A histidine on one helix of the target sits where the site changes character, with a glutamate and a serine to one side and a stretch of leucines and isoleucines to the other. The target is a PhiE125 gp8 family phage protein from Hyphomicrobiales, and the binder is a 68-residue minibinder that meets it with two helices.

Target sequence: MWYPSTVTVAPTAEPVTLAEAKEQCGILSGETHFDTQLTRLIKAARKHAEEYCNARFAEQTIMSECDSFADFTRLPEGPLKSVTSITYVDPAGDEQTIDASVYDAHKDGMEPSIALKYGQVWPRIRFGSRITLTAVYGGVVPESVQHAMLLLIGHWFVNRDAVVTGTIATTIQMGVDALLSNHRRGA

Starting binder: GDEDDRQLRFQIKFFANIIRIAAKELKRADDDDDDDDDDGADALKQLAMMAKQMIEELKRELRRRRRQ

Here is the predicted structure of the unmutated complex.
């Protein structure tokens, strides 16, 4: 079983740029009055999309713990970019790092896995200890997810002036959900 | 005044960008030949239709203010 993940290196780039957010909101590229607000909205839209999809779209490093190497058949995050390390506690109580030659990362789509290379075996771990996976996720963002973020950013930016209410707000949110629904990781 | 007209033109641009996004996503869905997501396509069609109606209302209001 996987325990809750911890982001250890936060995203430094967002799926939607400030320039794209300005264009969505009808703001001229040289106008900087809204830069701080739009930057905050971009981050909020990315977090919304990542939470809705149970996925990591912005490139980030995440540490996750599990009870058994059997849990590697379905990683807790996705899409996977690279495995940084896999560590465990051996029966003597010492922390060890698994050599990358022992395993293969299957980065296919939204449901990545890690499997043994042919002829390899998983090490013995100390009873009751956890295995630690540190990996980089995200960095490839579907265009529909970027569009959903733009709809959200524009909606929130305009809504501060009470222009978007009631049925209009619901219609925009239904469009966002439609764009995100095909990019969700499974149950 | 001029600030009120600027606000209306900003809102027109906002809804125009919504139409552009919806049209692009509807074409993507059609090109993928995945007709099983009718609810998603319907939501995008409703979004485009709502945005089009809002633009017409905003243009009408802008014309009304320019006469005064």
């Amino acid at each position: 079983m996987w325990y809750p993940s911890t982001v250890t290196v936060a995203p430094t780039a967002e799926p939607v740029t400030l320039a794209e957010a300005k264009e969505q909101c009808g703001i001229l590229s040289g106008e900087t009055h809204f830069d701080t607000q739009l930057t905050r909205l971009i981050k909020a839209a990315r977090k919304h999309a990542e939470e809705y999809c149970n996925a990591r779209f912005a490139e980030q490093t995440i540490m996750s713990e599990c009870d058994s190497f059997a849990d590697f058949t379905r990683l807790p995050e996705g899409p996977l970019k690279s495995v940084t390390s896999i560590t465990y506690v051996d029966p003597a109580g010492d922390e060890q790092t698994i050599d990358a030659s022992v395993y293969d990362a299957h980065k296919d789509g939204m449901e990545p896995s890690i499997a043994l290379k042919y002829g390899q075996v998983w090490p013995r771990i100390r009873f009751g200890s956890r295995i630690t996976l540190t990996a980089v996720y995200g960095g490839v963002v579907p265009e529909s997810v970027q569009h959903a973020m733009l709809l959200l950013i524009g909606h929130w930016f305009v809504n501060r002036d009470a222009v978007v209410t009631g049925t209009i707000a619901t219609t925009i949110q239904m469009g966002v959900d439609a764009l995100l629904s095909n990019h969700r990781r499974g149950a | 005044g001029d600030e009120d007209d600027r606000q209306l033109r900003f809102q027109i641009k906002f809804f125009a960008n919504i139409i552009r996004i919806a049209a692009k996503e509807l074409k993507r869905a059609d090109d993928d030949d995945d007709d099983d997501d009718d609810d998603g396509a319907d939501a995008l069609k409703q979004l485009a239709m709502m945005a089009k109606q809002m633009i017409e209302e905003l243009k009408r209001e802008l014309r009304r203010r320019r006469r005064q």

All structures and binding changes here are computed predictions, not laboratory measurements. Each step alters the baseline, the best design so far, and only an improvement is carried forward.

Step 1. The E25A variant is predicted to be a weaker binder than the baseline. On the binder's first helix, E25 hydrogen bonds to that histidine, target H147, and to target S144, while resting against L179. Alanine only grazes L179. The lost hydrogen bonds probably outweigh a new contact between binder L44 and target A178.

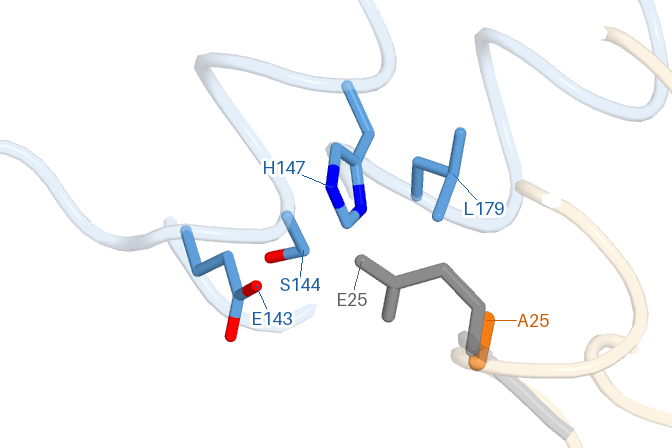
E25A, with the old side chain in gray, the new one in orange, and target E143, S144, H147 and L179 in blue. The close-ups each come from a single predicted structure, whose polar contacts are dashed; the text counts only contacts that most of the models share.

Step 2. If R28Y and M50K are introduced, the predicted verdict is essentially no change. On the first helix, tyrosine replaces arginine's salt bridge to target E143 with a hydrogen bond. On the second, lysine lies against target I168 and T171 as methionine does, plausibly through its hydrocarbon stem. Binder I21 also picks up target L150, but neither substitution is kept.

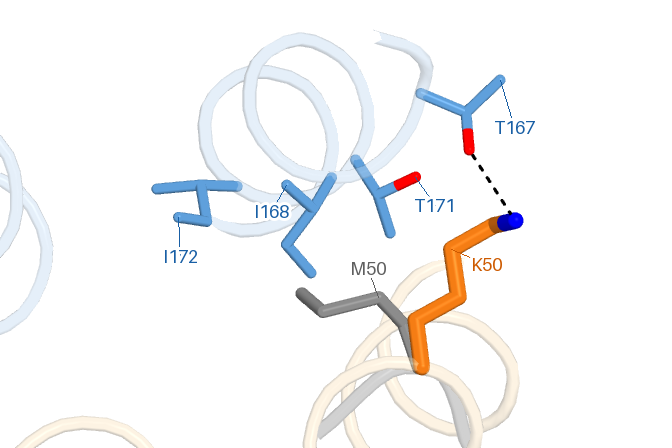
M50K beside target T167, I168, T171 and I172.

Step 3. Introducing N17D sharply lowers predicted affinity. Binder N17, on the first helix, hydrogen bonds to the backbone of target E23 and Q24. Aspartate hardly reaches either, although binder K13 gains a bond to the E23 backbone. Aspartate resembles asparagine in shape but has no amide to donate hydrogen bonds, and its charge is likely unwelcome near backbone carbonyls.

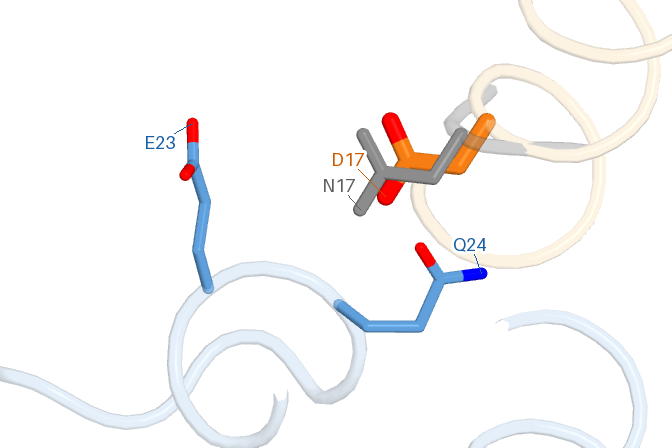
N17D with target E23 and Q24.

Step 4. Now, when it comes to N17H, modelled binding gets worse. Histidine stays against target E23 and Q24 and hydrogen bonds to Q24, but does not reproduce asparagine's backbone bonds. The loss is milder than with aspartate, perhaps because the ring can still donate a hydrogen bond.

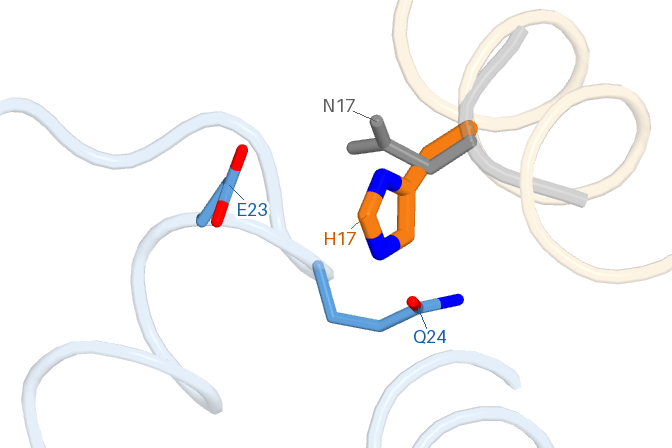
N17H with target E23 and Q24.

Step 5. In the F15V and A43W mutant, predicted binding is greatly diminished. In the baseline, first-helix F15 contacts target I168 and second-helix A43 contacts target M174. The variant cannot be placed reliably on the target, so its contacts are unknown. Lost packing, crowding by tryptophan, or both could be responsible.

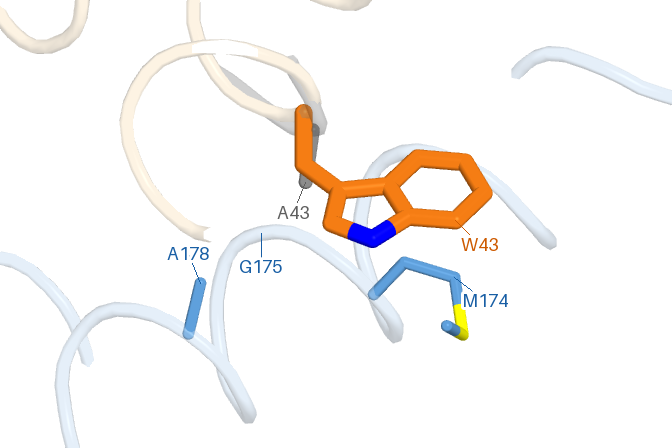
A43W near target M174, G175 and A178.

Step 6. The A43K variant is predicted to bind about as well as the baseline. Lysine keeps the contact with target M174 and reaches A178 too. There seems to be room for a long, flexible side chain, but no clear reward, so alanine stays.

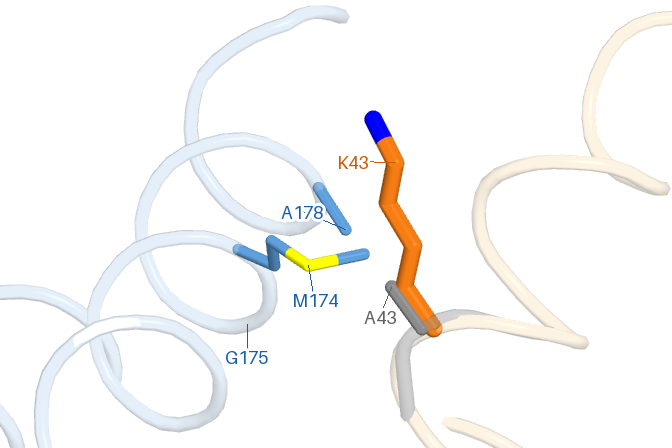
A43K near target M174, G175 and A178.

Step 7. If E25L is introduced, the computed verdict is severe impairment. Leucine cannot make glutamate's hydrogen bonds to target S144 and H147, and no dependable bound arrangement emerges. Taken with E25A, this suggests that the position needs polar bonding that hydrophobic bulk cannot replace.

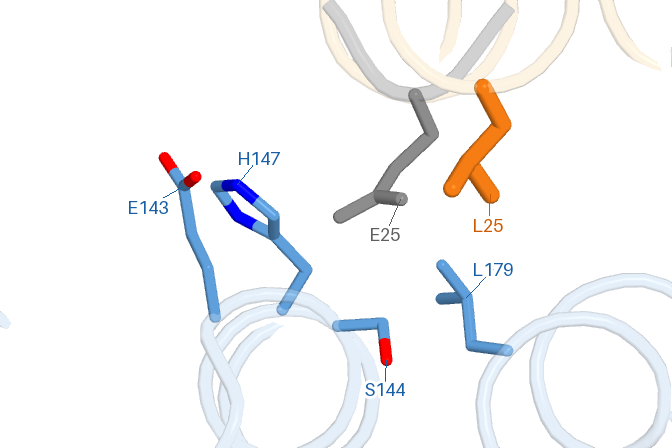
E25L among target E143, S144, H147 and L179.

Step 8. Introducing F14W and E25S greatly lowers expected affinity. On the first helix, tryptophan meets the same target residues as phenylalanine: G154, H155, V158 and I172. Serine is polar but short, and it loses the hydrogen bonds, merely brushing target H147 and L179. That fits the earlier losses at position 25, though a cost from the larger ring cannot be excluded.

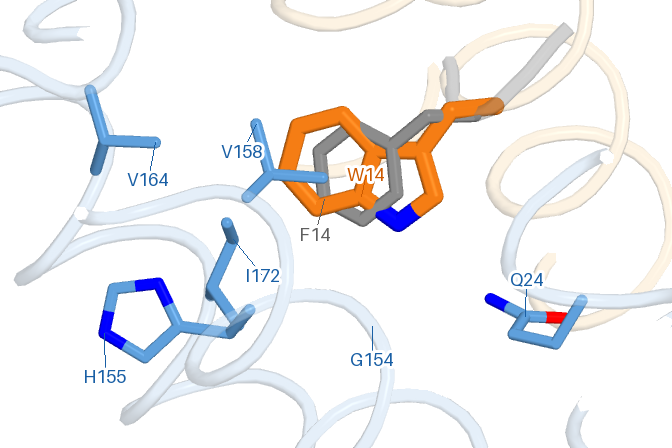
F14W with target G154, H155, V158 and I172.

Step 9. With F10Q, predicted binding gets better. Both side chains at this first-helix position only skim C25 and G26 of the target, so the contacts do not explain the gain. One possibility is that a polar residue suits a fairly exposed spot. The baseline now carries Q10.

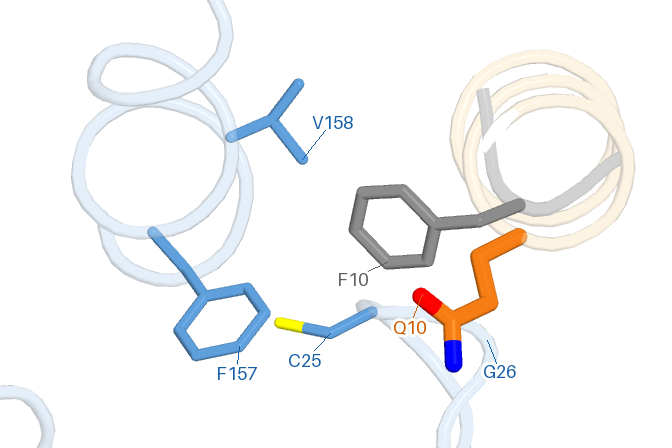
F10Q near target C25, G26, F157 and V158.

Step 10. In the Q10F and F14Y mutant, modelled binding is diminished. The restored phenylalanine now settles against target C25, G26, F157 and V158. Tyrosine keeps target G154 and V158 but loses H155, and binder I18 loses target I172. Undoing the previous gain may account for the decline, but the two effects are not separated. Notice that more contact at one position need not mean a better design.

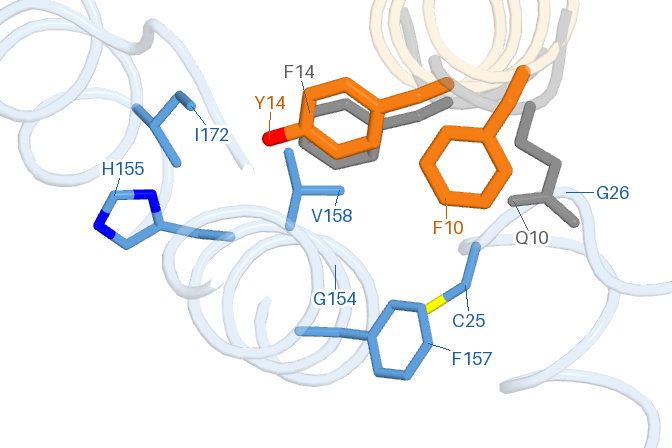
Q10F and F14Y with target C25, G26, G154, H155, F157 and V158.

Step 11. The Q11K and K24I variant is predicted to be a stronger binder than the baseline. Both positions lie on the first helix. Binder Q11 touches target V163, whereas lysine finds no lasting partner. Isoleucine gives up the salt bridge to target E143 but stays against H147. A hydrophobic side chain may suit the face of that ring, but the contacts offer no clear explanation. Both substitutions join the baseline, with the credit unassigned.

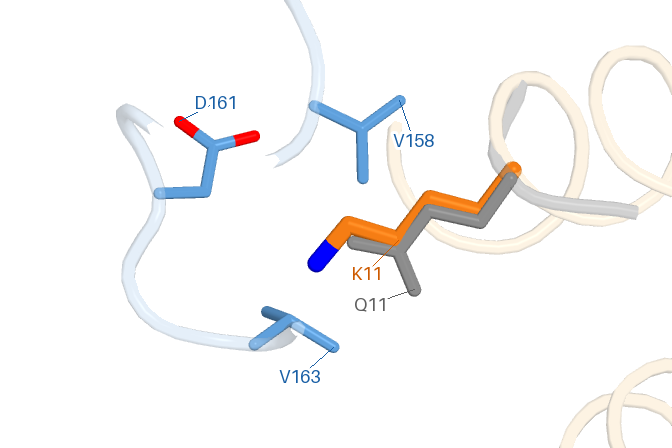
Q11K near target V158, D161 and V163.

Step 12. If Q10W and I21A are introduced, the predicted verdict is a large impairment. In the baseline, Q10 touches target G26, and first-helix I21 covers target H147, L150 and L151. The variant has no trustworthy placement. Alanine probably leaves that surface poorly covered, and tryptophan may be too bulky beside the target's loop, but either could dominate.

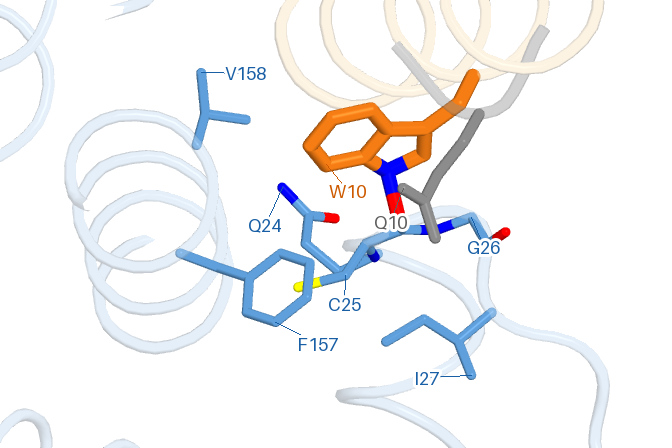
Q10W with target C25, G26, I27, F157 and V158.

Step 13. Introducing F14Y and I18V raises predicted affinity. Tyrosine retains phenylalanine's contacts with target G154 and V158, adds Q24 and H155, and hydrogen bonds to the backbone of L151 and H155. One helical turn away, valine keeps isoleucine's contact with target L151, while binder I21 loses target L150.

Compare step 10, where the same tyrosine makes no such bonds. The smaller valine may let the ring position its hydroxyl, but binder positions 10, 11 and 24 also differ, so the gain belongs to the pair in this setting. Both substitutions are carried forward.

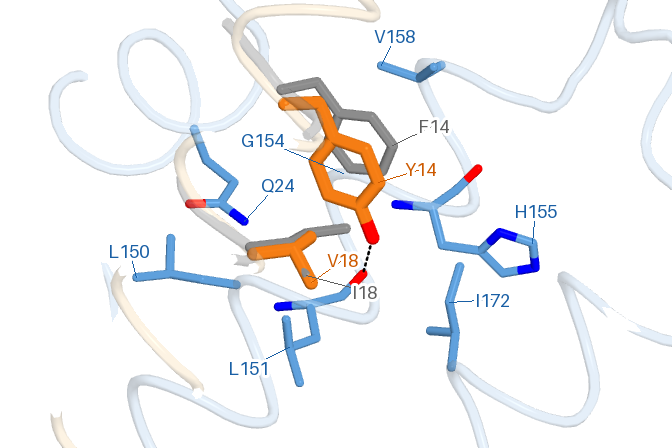
F14Y and I18V with target Q24, L151, G154, H155 and V158.

Step 14. When it comes to R63A, computed binding stays about where it was. Neither arginine nor alanine at this second-helix position engages the target consistently, which likely explains the indifference. The baseline keeps R63.

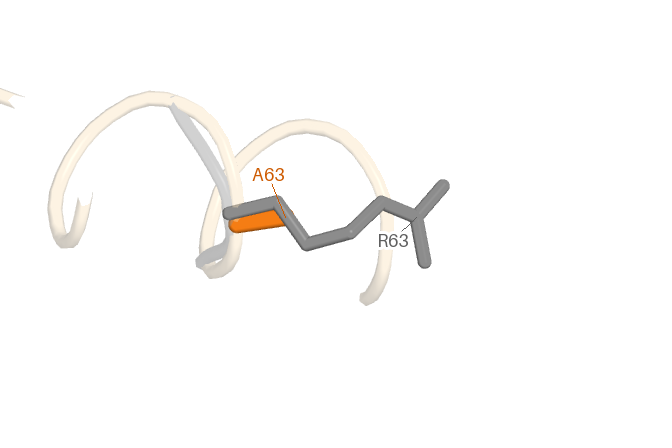
R63A, with no target residue near enough to draw.

Step 15. In the D35P mutant, predicted binding is roughly preserved. This binder loop position holds no stable contact with the target before or after. Proline restricts the backbone, but brings no evident benefit and is not adopted.

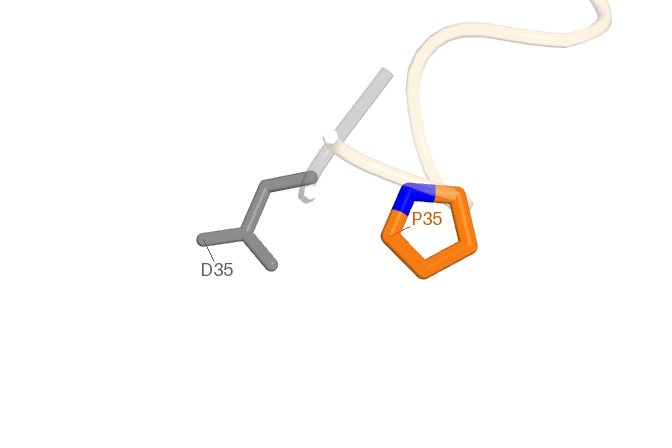
D35P, with the old binder laid onto the new pose and no target residue near enough to draw.

The best design is therefore the one from step 13, carrying F10Q, Q11K, F14Y, I18V and K24I. It is predicted to bind far better than the start, and its interface is modelled with confidence.

Final binder: GDEDDRQLRQKIKYFANVIRIAAIELKRADDDDDDDDDDGADALKQLAMMAKQMIEELKRELRRRRRQ

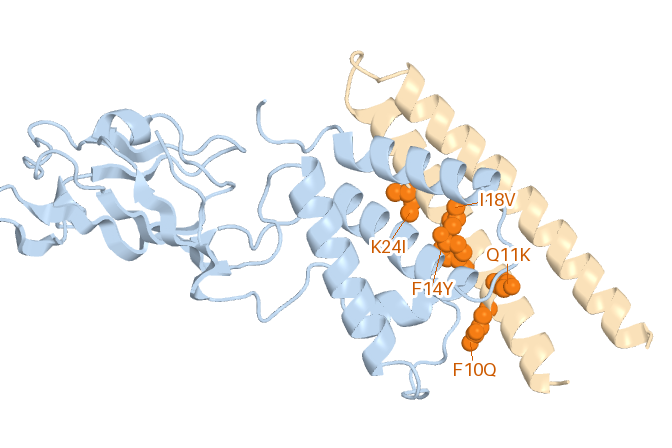
The whole final complex, with the target in pale blue, the binder in pale orange and side chains that differ from the start as orange spheres.

What does this target want? The predictions favor a first helix with precisely placed polar groups: asparagine at 17 for the target backbone around E23, and glutamate at 25 for target S144 and H147. They favor tyrosine at 14, together with valine at 18, where the ring lies over target G154 and V158 and the hydroxyl can reach the backbone. Isoleucines at 21 and 24 lie against target H147, with I21 also covering L151, though neither position is tested alone. Glutamine is preferred over phenylalanine at 10, and lysine at 11, which touches target V158 in the final model, is supported only as part of a pair.

On the second helix, binder L44, L47, M50 and M54 supply hydrophobic packing against target L151, I168, T171, I172 and L179, a role inferred mainly from the structures. Position 43 accepts alanine or lysine, and the changes tried at 35 and 63 make little difference.

The predictions argue against aspartate or histidine at 17 and against short or hydrophobic residues at 25. They also disfavor shrinking binder F15 or I21 and placing tryptophan at 10, 14 or 43, with the caution that each of these is seen only alongside another substitution.